The target is a DUF3284 domain-containing protein from Clostridium gasigenes.

Target sequence: MSKFKETKSFDYPIEDVFKGFIKITKREFPKFNEKNPIGIKHSRVVKDNGNRKLKMLMEITKFEKNKVYEITSKINNDRYISRYTFNKVNEEKTTVMLEEEQHVKDFMSKIVVIIQSFLGTNKIKKKITRMSTGVTEEIELMKSKMEKNAKKY

Starting minibinder sequence: SSEEEIEELEEMASQLDSLRAAFVYQFGFDPDEVTPENVAREFGPKVAGNPIARRQLEFLLKGLQELIEAEEAEDAA

All structures and effects on binding were computed, not measured.

## Mutant 1: positions 27 and 31

F to L at position 27 and P to I at position 31 in the binder were predicted to weaken binding, so the starting design remained the baseline. F27 had rested against target V112, Q116 and L119, and P31 against target V46 and K47. The mutant could not be placed reliably, leaving the cause unclear.

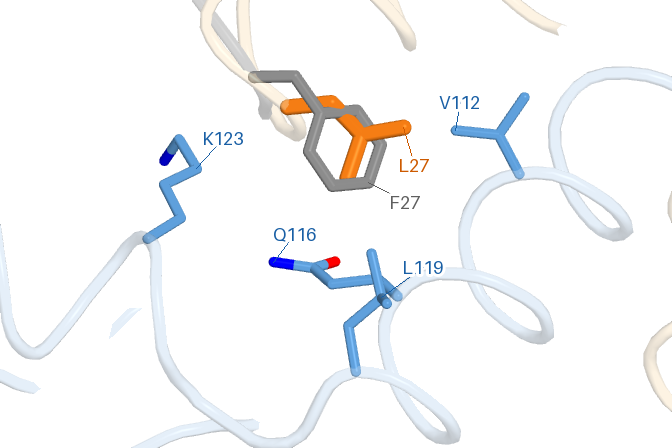
F to L at position 27, with the old side chain gray, the new one orange, and target V112, Q116, L119 and K123 blue. Dashes in these pictures mark polar contacts in a single prediction; the text counts only contacts that most of the models share.

## Mutant 2: positions 25 and 56

The variant with Y to I at position 25 and Q to A at position 56 was expected to bind on par with the baseline, which stayed. I25 lost the tyrosine's hydrogen bond to target S82 but still met Y80 and added M56, while A56 sat against target I115. Nonpolar packing may have offset the missing hydroxyl.

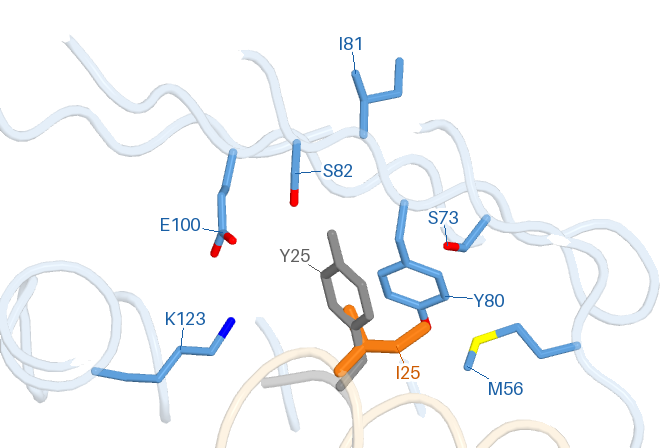
Y to I at position 25, with target M56, Y80, S82 and K123.

## Mutant 3: positions 17 and 20

With D to L at position 17 and R to Y at position 20, the modelled complex was less tight, and both edits were dropped. In helix 1, D17 had formed a salt bridge with target R52, while R20 lay near the like-charged target K47. Removing the acid may have outweighed any relief of repulsion, but there was no dependable structure to check.

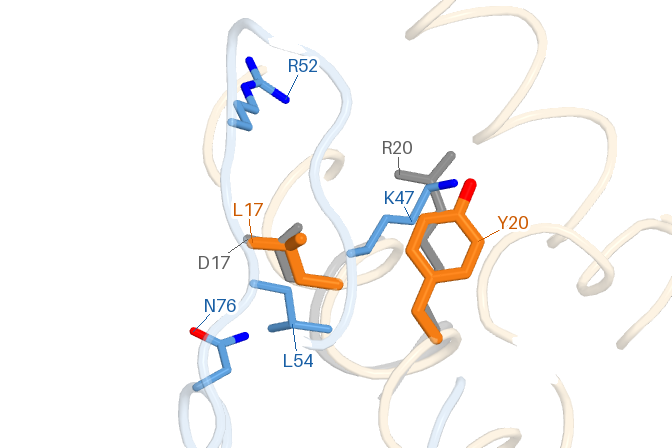
D to L at position 17 and R to Y at position 20, with target K47, R52 and L54.

## Mutant 4: positions 25 and 32

For predicted binding, Y to F at position 25 with D to Y at position 32 was neither a gain nor a loss, and the baseline stood. F25 laid its ring against target M56, S73 and Y80. In the loop, Y32 traded the salt bridge to target K47 for packing and hydrogen bonds to the backbone of target D48 and N49, perhaps an even exchange.

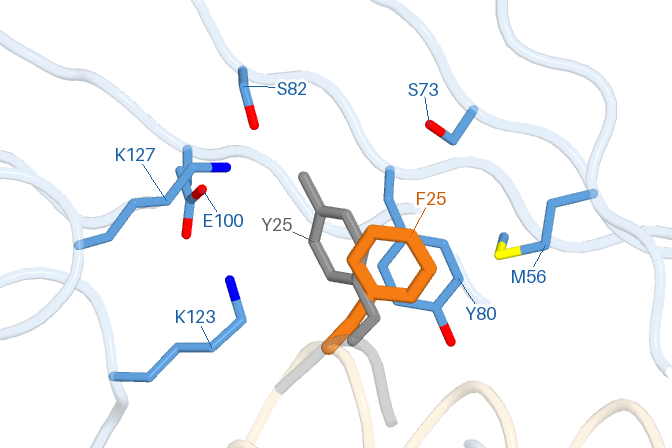
Y to F at position 25, with target M56, S73 and Y80.

## Mutant 5: positions 14 and 71

S to L at position 14 and E to L at position 71 were expected to weaken the complex and were not kept. S14 had hydrogen-bonded to target N76, and E71 to target N49. Leucine side chains cannot make such bonds, a plausible cause, although the mutant's binding mode was uncertain.

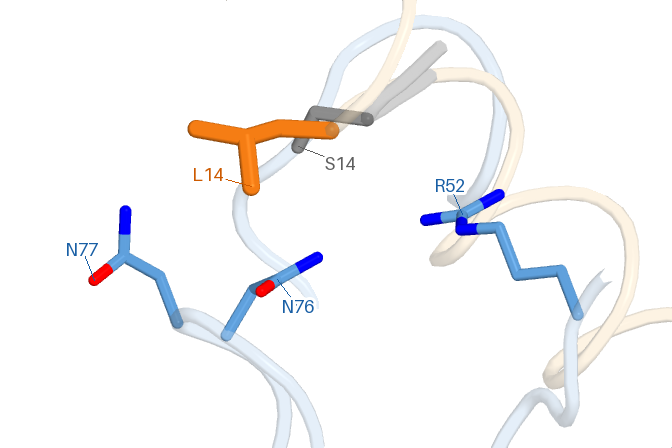
S to L at position 14, with target R52, N76 and N77.

## Mutant 6: positions 26 and 52

Q to S at position 26 and I to L at position 52 greatly improved computed affinity, and this mutant became the baseline. Q26 had pressed against target Q102 and Q116; S26 hydrogen-bonded to Q102 and made a backbone hydrogen bond with Q116. Neighbouring Y25 gained target M56 and switched its hydrogen bond from S82 to S73. L52 lost steady contact with target F118. A smaller residue at 26 may have let helix 1 seat better, though neither edit was tested alone.

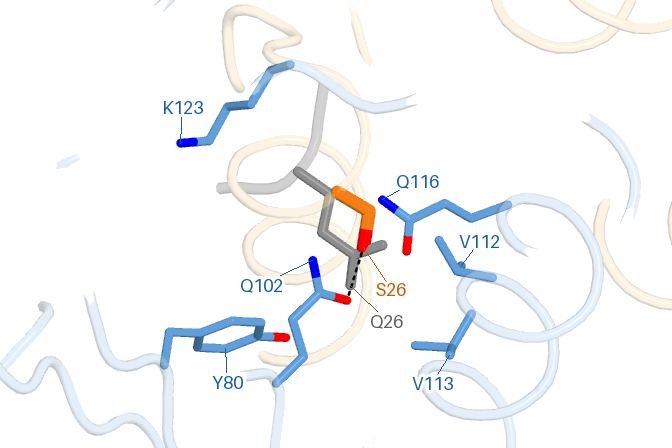
Q to S at position 26, with target Y80, Q102 and Q116.

## Mutant 7: positions 31 and 56

P to Y at position 31 and Q to A at position 56 weakened predicted binding and were discarded. Y31 kept target V46 but left K47 for L54 and I75, and the salt bridge from binder D32 to K47 disappeared. A56 still touched target I115 and had been tolerated in mutant 2, so the bulky loop residue seemed the likelier cause.

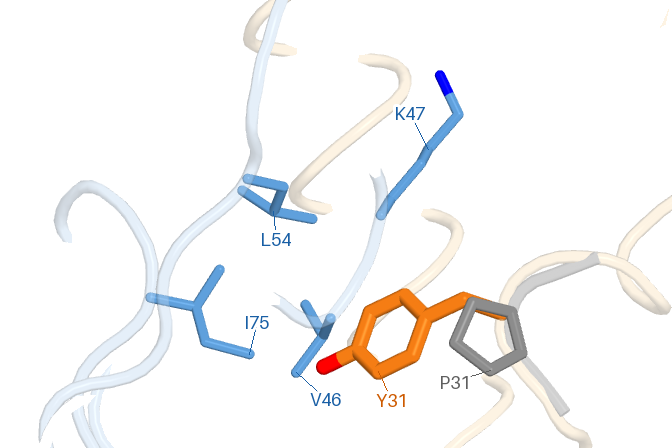
P to Y at position 31, with target V46, K47, L54 and I75.

## Mutant 8: positions 28 and 53

The variant with G to K at position 28 and A to V at position 53 was expected to bind far more weakly than the baseline and was set aside. G28 had grazed target K123, and A53 had sat against target F118. No reliable complex emerged, so lysine repulsion, a strained loop and crowding by valine all remained conjecture.

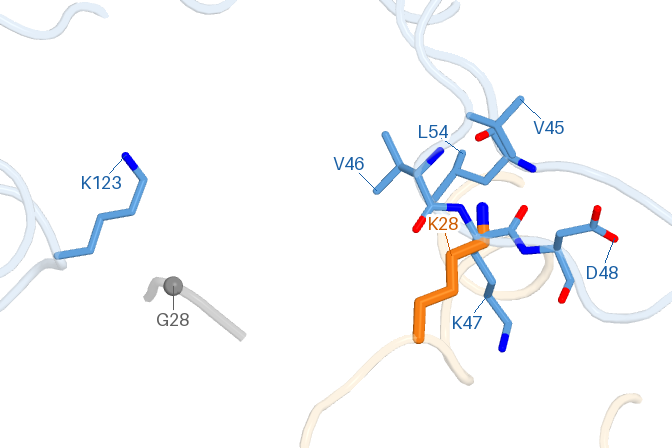
G to K at position 28, laid onto the earlier design's pose, with target V46, K47 and K123.

## Mutant 9: positions 31 and 74

With P to A at position 31 and E to L at position 74, the modelled complex was tighter, and both edits were carried forward. A31 preserved proline's contacts with target V46 and K47, and L74 only brushed target R52, where E74 had no steady partner. Binder R20 gained target L54, while binder D75 lost its hydrogen bond to target N51. These small shifts did not clearly explain the gain.

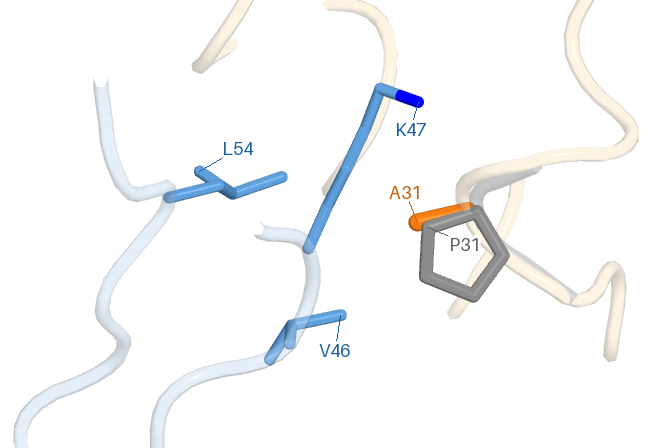
P to A at position 31, with target V46, K47 and L54.

## Mutant 10: positions 17 and 71

In predicted binding, D to H at position 17 with E to T at position 71 was a large step backward, and the baseline held. By then both acids formed salt bridges with target R52; their replacements merely leaned on it. Binder D75 picked up a bridge to R52, apparently too little compensation. As in mutant 3, this arginine seemed to need its original charge pairing.

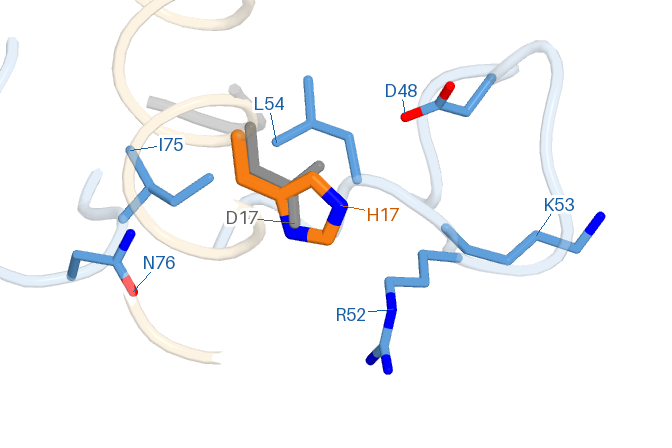
D to H at position 17, with target R52 and L54.

## Mutant 11: positions 43 and 50

F to L at position 43 and N to F at position 50 were expected to strengthen the complex, and they entered the baseline. F50 packed against target F118, which N50 had only skimmed, while L43 largely withdrew from target L119. Binder F27 gained target I115, and S26 engaged target Q116 more fully, although helix 3 lost some packing. Either the aromatic pairing or a better fit around the smaller L43 could have helped.

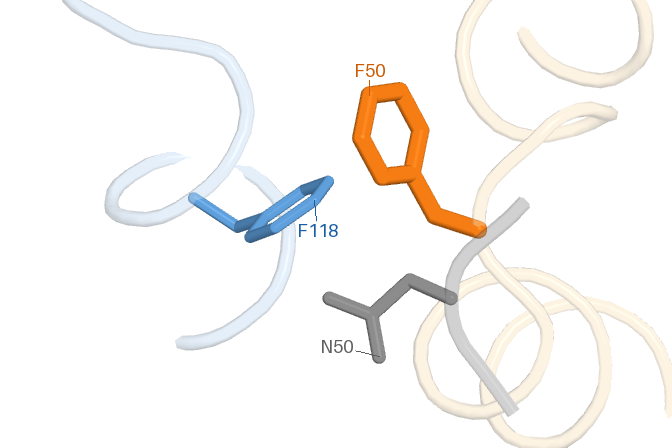
N to F at position 50, with target F118.

## Mutant 12: positions 26 and 71

S to E at position 26 and E to D at position 71 lowered computed affinity and were rejected. E26 gained a salt bridge to target K123 but lost the hydrogen bonding to Q116, and binder R20, A21 and A22 each lost contact with part of the target's strands, again suggesting that a long side chain here unseats helix 1. D71 kept the bridge to target R52 but approached the like-charged D48.

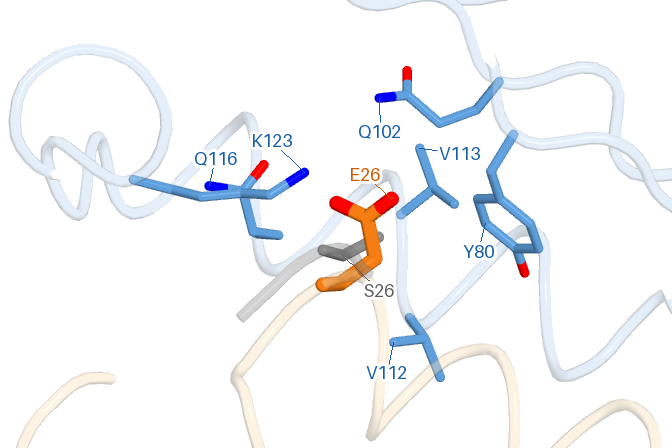
S to E at position 26, with target Q102, Q116 and K123.

## Mutant 13: positions 26 and 50

S to A at position 26 and F to N at position 50 left predicted binding about as it was, so the baseline stayed. A26 kept the packing and backbone hydrogen bond with target Q116, suggesting that smallness mattered more than the hydroxyl. N50 nearly let go of target F118, while binder L57 regained target I115. This cautioned against crediting F50 alone for mutant 11.

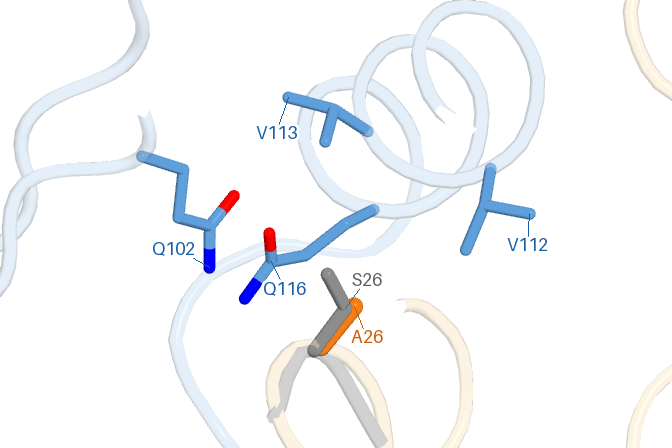
S to A at position 26, with target Q102, V112 and Q116.

## Mutant 14: positions 25 and 26

The variant with Y to R at position 25 and S to A at position 26 was expected to bind more weakly than the baseline and was dropped. R25 formed a salt bridge with target E100 but gave up M56 and S73 and came near the positive K127. A26 behaved as in mutant 13, pointing to arginine as a poor match for a site that had accepted isoleucine and phenylalanine.

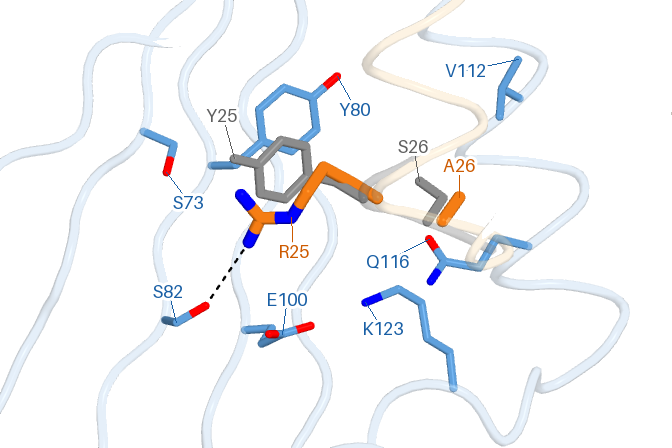
Y to R at position 25 and S to A at position 26, with target Y80, E100 and Q116.

## Mutant 15: positions 60 and 64

With L to V at position 60 and L to P at position 64, the modelled complex was far less tight, and neither edit was retained. V60 still met target M108 and I111 but no longer reached V112. Position 64 hardly touched target M108 before or after, so any harm from proline probably came through disrupting helix 3.

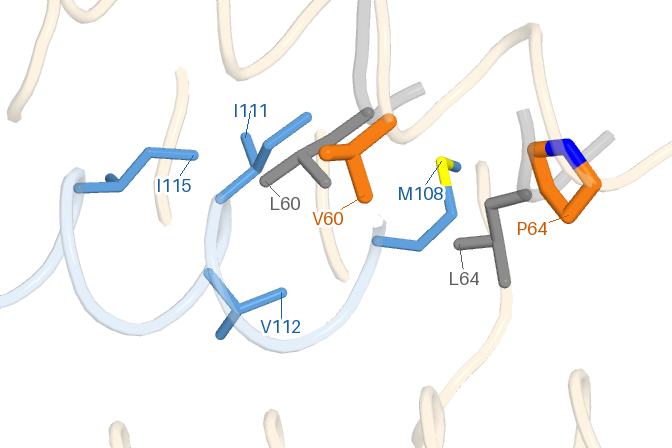
L to V at position 60 and L to P at position 64, with target M108, I111 and V112.

## Mutant 16: positions 11 and 59

For predicted binding, E to R at position 11 with F to I at position 59 was roughly neutral, leaving the baseline in place. Neither residue at 11 held a steady contact. I59 kept target I111 but lost F107 and M108, suggesting that the ring's extra reach was dispensable.

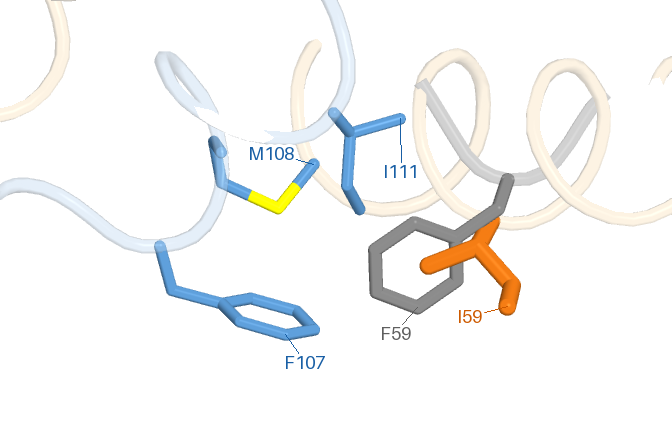
F to I at position 59, with target F107, M108 and I111.

## Mutant 17: positions 18 and 23

S to Y at position 18 and F to W at position 23 were expected to weaken the complex greatly and were not adopted. S18 had nestled among target N76, D106 and S109, and F23 against target V112. Larger rings may not have fitted along this face of helix 1, but no trustworthy placement was available to confirm it.

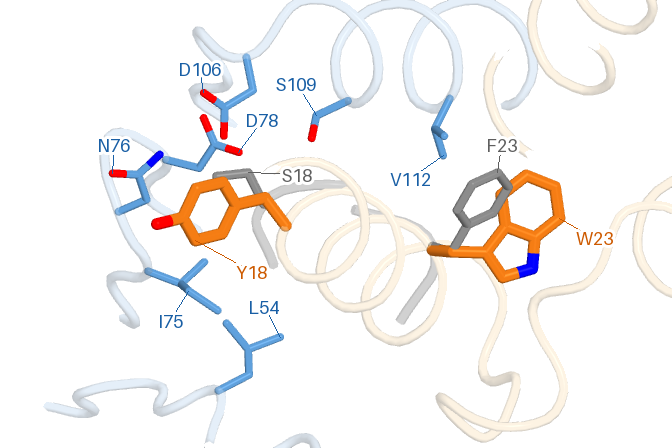
S to Y at position 18 and F to W at position 23, with target N76, D106, S109 and V112.

## The overall picture

Mutant 11 ranked best, with predicted binding far better than the start. It carried S26 and L52 from mutant 6, A31 and L74 from mutant 9, and its own L43 and F50.

Final sequence: SSEEEIEELEEMASQLDSLRAAFVYSFGFDADEVTPENVARELGPKVAGFPLARRQLEFLLKGLQELIEAEEALDAA

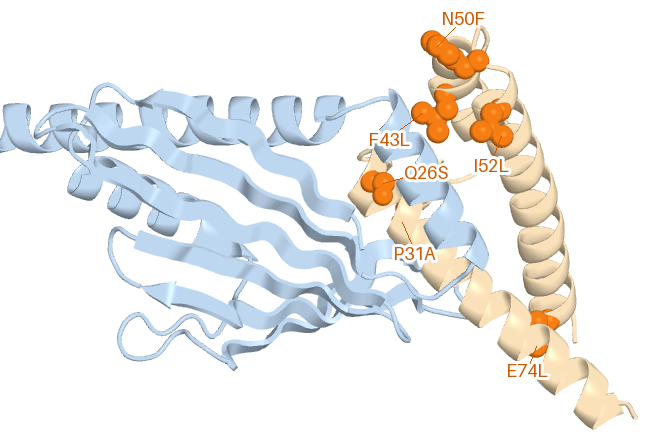
The final complex, with the target pale blue, the binder pale orange and side chains that differ from the start as orange spheres.

Because edits came in pairs, the preferences at single positions are inferences. The predictions favor an interface built on helix 1, with small polar residues at 14 and 18 facing target N76, an uncharged hydrophobic or aromatic residue at 25 against target M56 and Y80, and serine or alanine at 26 beside target Q116. They also favor acids at 17 and 71 for target R52, and a small residue at 31 against target V46 and K47.

Binder F23, F27 and L60 are best kept to cover the target's hydrophobic helix from M108 to L119, with more latitude at 11, 32, 50 and 59. The predictions argue against bulk at 18, 26 or 31, arginine at 25, removing the acids around target R52, enlarging G28 and A53 together, and proline within helix 3.